The target is a MarR family winged helix-turn-helix transcriptional regulator from Pseudomonas.

Target sequence: MLDLNQTASQREVMESFFFGYQAFTAKADDMLARRGLSRVHQRILFFIARDPGLSNKALLEVLNVSKQALNIPLRQLLEMQLVVVETDASDKRKRRLSLTRGGAALEQTLRREQMRLVQTALASVGPQAAEGWLAFNQALSGRYTVAKGRQDS

Starting minibinder: SEEELRRELKRALRRYADAADDSDDDDLDDDILYIISQAPHMSARELARRFERIAEKYGAEPYLRFLRQQ

Every structure and outcome here is computed, and none is measured.

Q: Is predicted binding preserved, improved or reduced by Leu33Phe/Gln38Ile in the binder?

A: Reduced. Leu33, in the binder's second helix, packs against target Asn56, Leu74 and Leu78. Phenylalanine also reaches Asn71 and Arg75, but binder Asp21 loses its bonds to both, suggesting that the ring crowds the site. Position 38 gives up only a faint contact with target Val85.

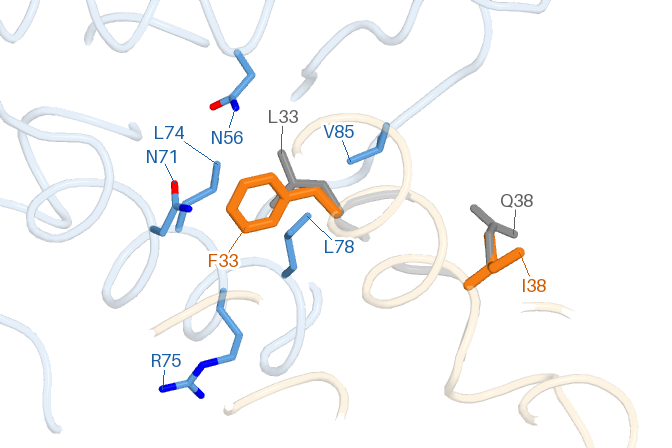
Leu33Phe/Gln38Ile near target Asn56, Leu74, Leu78 and Val85, with old side chains gray, new ones orange and target residues blue. Each close-up shows one of several predicted models, with close polar atoms joined by dashes; some don't hold up in repeat predictions, and the text doesn't count them.

Q: Does Leu33Tyr/Tyr34Ser improve or worsen predicted binding?

A: It worsens it greatly, leaving no reliable bound structure. Tyr34 normally rests against target Val85 and Arg95, a surface serine is probably too small to cover. Tyrosine at 33 also brings bulk and a hydroxyl to a largely nonpolar patch. Either replacement could be responsible.

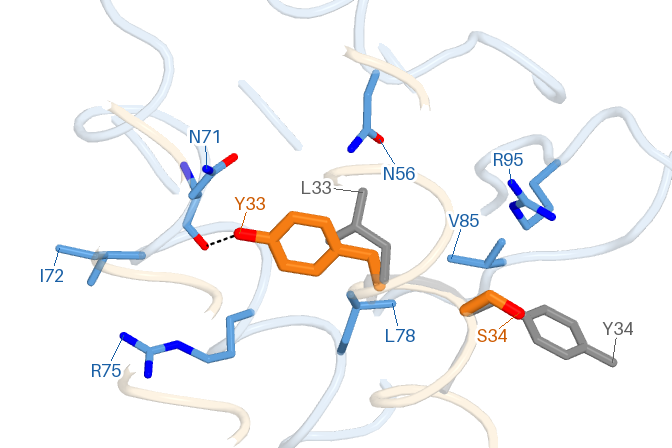
Leu33Tyr/Tyr34Ser with target Asn56, Leu78, Val85 and Arg95.

Q: Arg14Leu/Tyr34Asn would impair recognition of the target. True?

A: True, recognition is predicted to suffer badly, and the binder cannot be placed with confidence. Leucine cannot make the salt bridge from Arg14, in the first helix, to target Glu79. Small, polar asparagine is probably a poor substitute for the ring against target Val85.

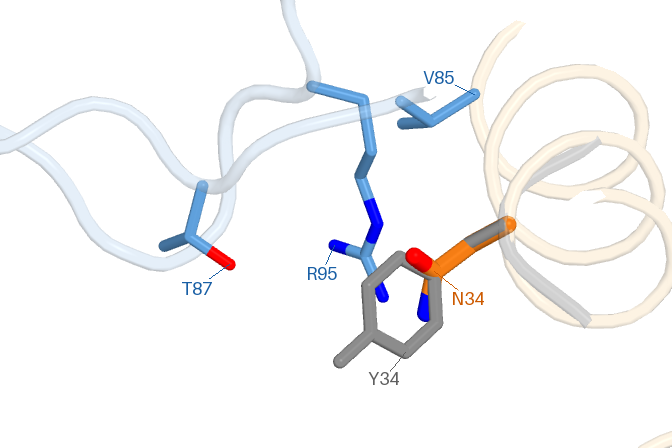
Tyr34Asn with target Val85, Thr87 and Arg95.

Q: Does Leu33Gly/His41Leu weaken the interaction with the target?

A: Yes, the modelled interaction weakens sharply, and no dependable complex emerges. Glycine removes the side chain that meets target Leu74 and Leu78, and may loosen the helix too. Binder His41, in a loop, only grazes target Gln81, so position 33 is the likelier cause.

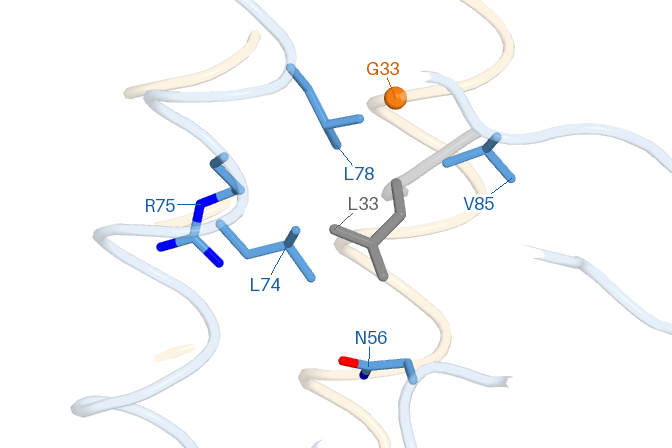
Leu33Gly, laid onto the earlier design's pose, with target Asn56, Leu74 and Leu78.

Q: Is binding preserved, improved or reduced following Asp21Lys/Ile36Arg?

A: Greatly reduced in the prediction, with the binder's position uncertain. Binder Asp21 hydrogen-bonds to target Asn71 and pairs with Arg75, while binder Ile36 packs against Arg75 and Leu78. Both replacements put positive charge beside that arginine, so repulsion is plausible.

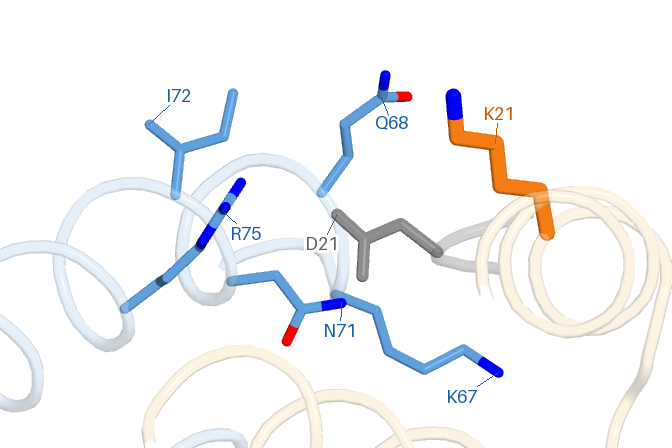
Asp21Lys with target Gln68, Asn71 and Arg75.

Q: Can you tell whether Asp30Ile/Asp31Asn improves or worsens binding?

A: It worsens predicted binding severely, yielding no trustworthy arrangement. Both second-helix aspartates meet target Arg95, Asp30 by packing and Asp31 by a salt bridge. Neutralizing both presumably removes much of the attraction to it.

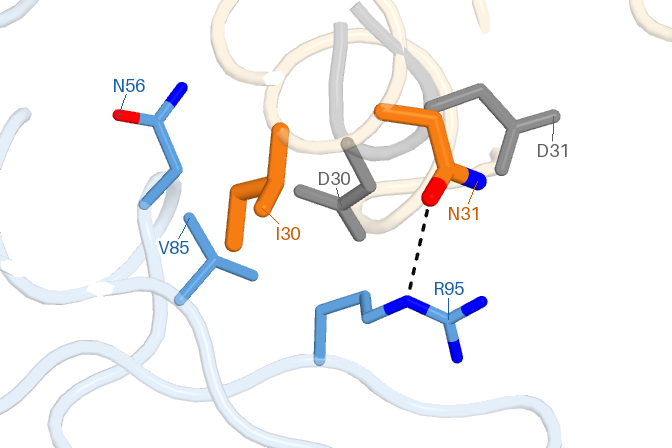
Asp30Ile/Asp31Asn with target Asn56, Val85 and Arg95.

Q: Asp18Ser/Tyr34Ile would impair recognition. True?

A: True, predicted recognition declines. Serine loses the salt bridge from Asp18, in the first helix, to target Arg75, and binder Asp29 stops packing against target Lys67. Isoleucine still packs on target Val85 and Arg95, suggesting that a nonpolar side chain can do some of tyrosine's work.

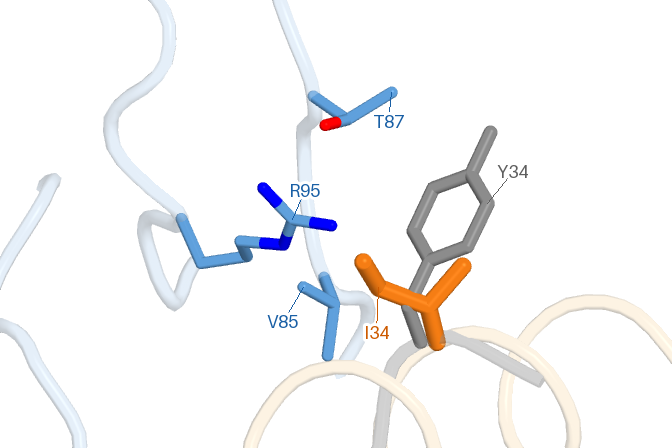
Tyr34Ile with target Val85, Thr87 and Arg95.

Q: Does Asp18Tyr/Ser23Gln weaken the interaction?

A: Yes, the computed interaction is much weaker. Tyrosine trades the salt bridge with target Arg75 for packing on Ile72, and binder Pro40 loses contact with target Gln81. Loop position 23 keeps its backbone hydrogen bond to target Lys67. The lost negative charge may contribute.

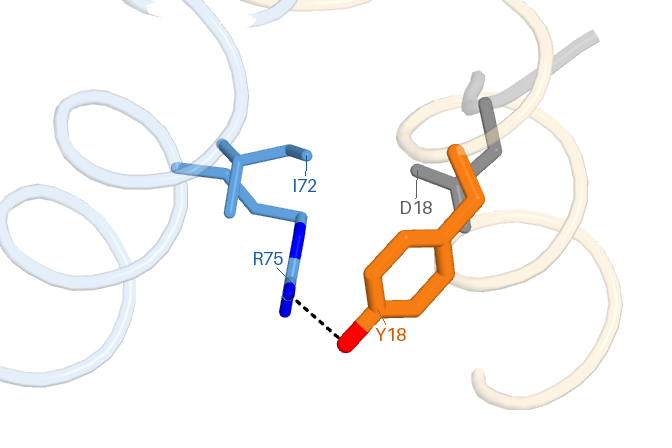
Asp18Tyr with target Ile72 and Arg75.

Q: Is binding preserved, improved or reduced following Asp18Glu/Asp25Asn?

A: Improved, as predicted, and this variant becomes the running best. The contacts do not explain the gain: Glu18 only brushes target Arg75, and loop position 25 stays marginal to target Lys67. Glutamate does keep a negative charge nearby, which may matter more than a direct salt bridge.

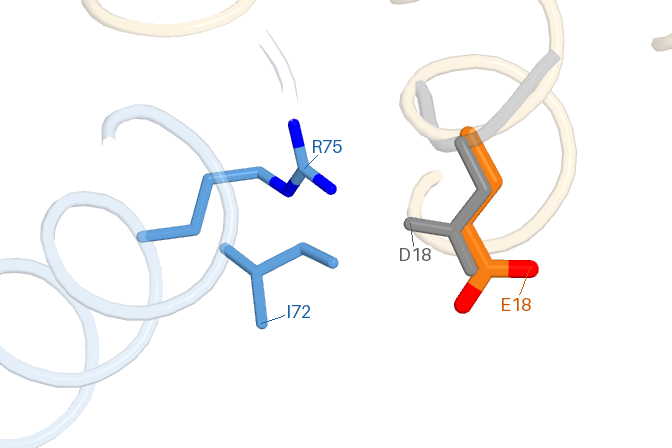
Asp18Glu with target Ile72 and Arg75.

Q: Does Asp22Asn/Leu33Ala improve or worsen binding?

A: It is predicted to worsen it greatly. Position 22, at the end of the first helix, loses its hydrogen bond to target Gln68. Alanine only skims target Leu78 and Val85, probably leaving a gap where leucine packs.

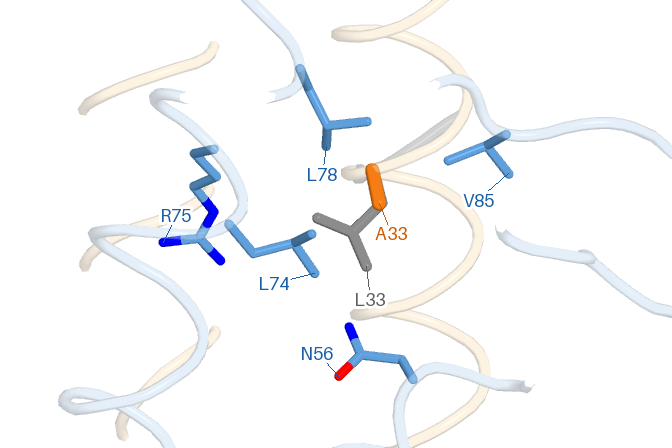
Leu33Ala with target Asn56, Leu74, Leu78 and Val85.

Q: Arg11Glu/Arg49Glu would impair recognition. True?

A: Not true; predicted recognition stays about steady, and the running best stands. Neither position, in the first and third helices, has a lasting target contact before or after. The salt bridge from binder Arg14 to target Glu79 disappears, which suggests it is dispensable.

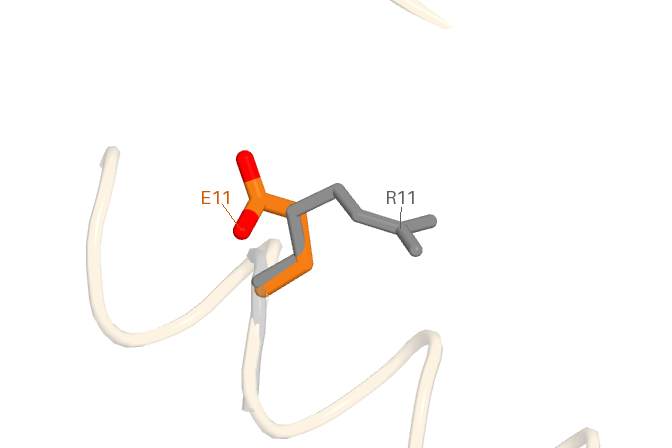
Arg11Glu, with no target residue close enough to draw.

Q: Does Asp30His/Tyr34Arg weaken the interaction?

A: Yes, drastically in the model, which finds no convincing complex. Both original residues lean on target Arg95. Removing an acid and adding an arginine may turn attraction into repulsion, while also sacrificing the ring against target Val85.

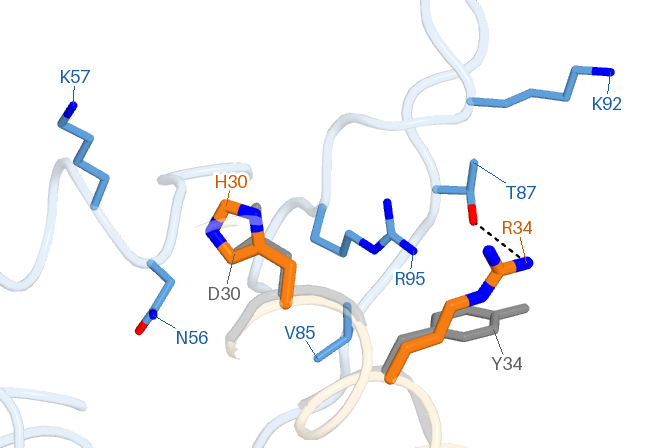
Asp30His/Tyr34Arg with target Lys57, Val85 and Arg95.

Q: Is binding preserved, improved or reduced following Asp22Lys/Ser23Thr?

A: Predicted binding improves, and both replacements join the running best. Lys22 gives up the hydrogen bond to target Gln68, while Thr23 keeps the backbone bond to target Lys67. These contacts leave the gain unexplained, but they suggest that the earlier Asp22Asn/Leu33Ala variant suffered mainly from losing leucine.

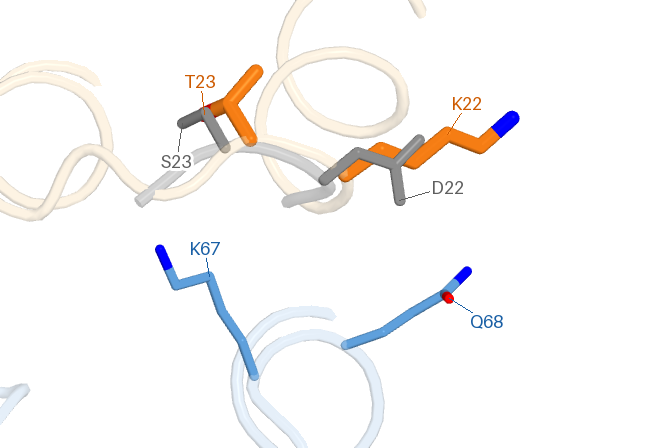
Asp22Lys/Ser23Thr with target Lys67 and Gln68.

Q: Can you tell whether Glu18Arg/Ser37Met improves or worsens binding?

A: It worsens computed binding by a wide margin. Ser37, in the second helix, hydrogen-bonds to the backbone of Val85 in a target strand. Methionine packs on target Leu78 and Val85 but loses that bond. Binder Gln38 loses its own bond to that backbone, and binder Pro40 leaves target Gln81. Arg18 also brings like charge near target Arg75.

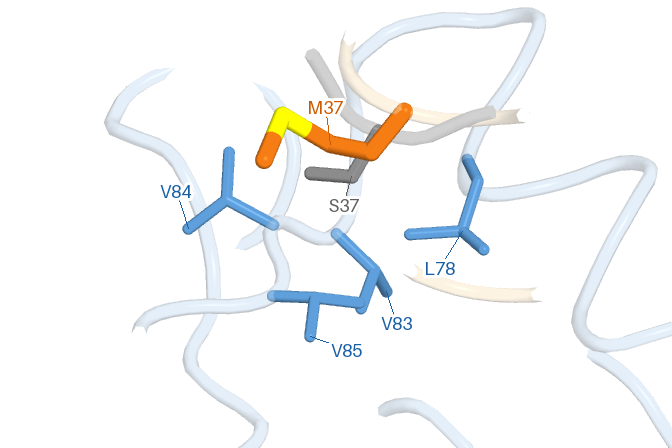
Ser37Met with target Leu78, Val83, Val84 and Val85.

Q: Ala17Val/Asp29Glu would impair recognition. True?

A: True, and the predicted loss is large. Val17 packs on target Arg75 as alanine does, but the longer acid at 29 switches its salt bridge from target Lys67 to Arg75. Binder Asp21 and Thr23 lose their hydrogen bonds to target Asn71 and Lys67. New contacts, including binder Asp24 with target Lys67, apparently fail to compensate.

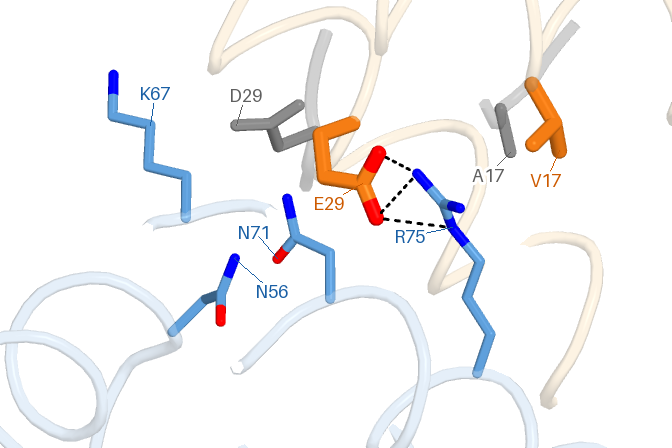
Ala17Val/Asp29Glu with target Lys67, Asn71 and Arg75.

Q: Does Asp21Ile/Ile36Tyr weaken the interaction?

A: Yes, the predicted interaction weakens greatly. Ile21 keeps contact with target Gln68 but cannot bond to Asn71 or Arg75 as aspartate does. Tyr36 retains isoleucine's contacts and reaches target Glu79, yet binder Ala17 leaves target Arg75 and binder Thr23 loses its bond to target Lys67. The polar network seems worth more than the added packing.

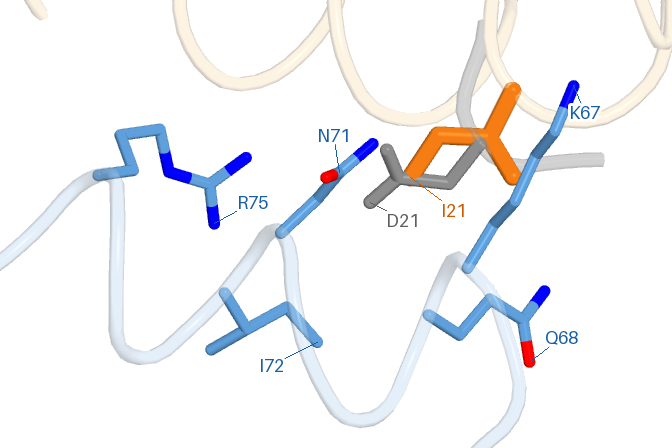
Asp21Ile with target Gln68, Asn71 and Arg75.

Q: Is binding preserved, improved or reduced following Thr23Gln/Ile36Trp?

A: Reduced, according to the model. Gln23 keeps the backbone bond to target Lys67. Trp36 still packs on target Arg75 and Leu78 and adds a hydrogen bond to Glu79, but binder Gln38 loses its bond to target Val85. The large ring may nudge the helix away from the strand.

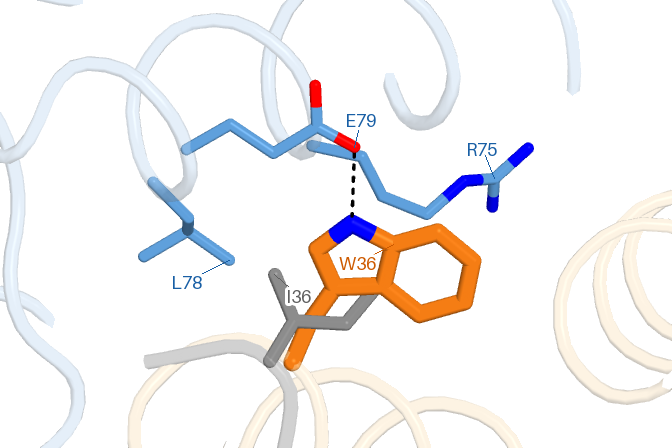
Ile36Trp with target Arg75, Leu78 and Glu79.

Q: Does Asp24Asn/Asp26Met improve or worsen binding?

A: Neither; it looks neutral in the prediction and is not kept. Met26 exchanges a salt bridge with target Lys57 for packing on Asn56, Lys57, Leu60 and Lys67, while loop position 24 stays peripheral. Binder Ala20 and Asp29 gain hydrogen bonds to target Lys67 and Asn71, respectively. Gains and losses seem to balance.

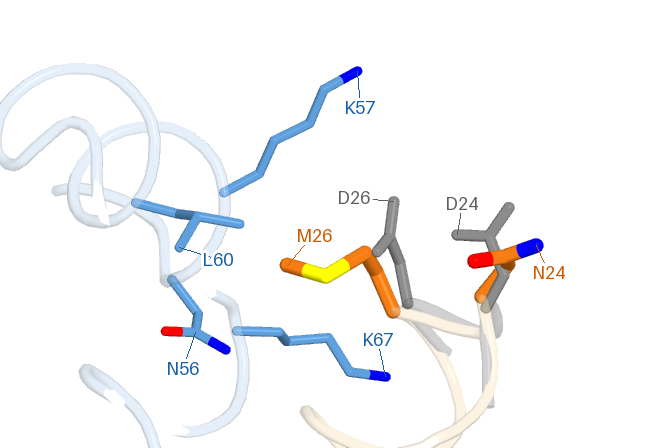
Asp24Asn/Asp26Met with target Asn56, Lys57, Leu60 and Lys67.

The best design overall carries Asp18Glu/Asp22Lys/Ser23Thr/Asp25Asn. It is predicted to bind far better than the start, with a confidently modelled interface.

Final minibinder: SEEELRRELKRALRRYAEAADKTDNDDLDDDILYIISQAPHMSARELARRFERIAEKYGAEPYLRFLRQQ

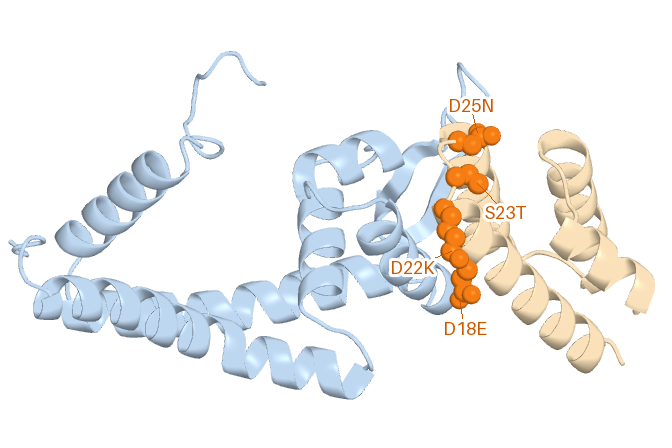
The final complex, with the target pale blue, the binder pale orange and the changed side chains as orange spheres.

The predictions favor a nonpolar center bordered by acids, though paired replacements leave individual contributions uncertain. Binder Leu33 and Ile36 supply medium-sized aliphatic side chains against target Leu78, and Tyr34 covers target Val85 and Arg95. Binder Ser37 and Gln38 offer hydrogen bonds to the target's Val85 backbone.

Around this center, the target's positive charges call for aspartates: binder Asp21 for Arg75 and nearby Asn71, Asp29 for Lys67, and Asp30 and Asp31 for Arg95. Binder position 18 does best with an acid, and 26 appears to accept aspartate or methionine. Both gains come from the stretch between binder positions 18 and 25, without any clear new contact at the replaced residues.

The predictions argue against shrinking or enlarging binder Leu33, putting small polar residues at 34 or bulky ones at 36 and 37, and placing positive charge beside target Arg75 or Arg95. Extra packing is a poor trade when it disrupts the existing hydrogen bonds.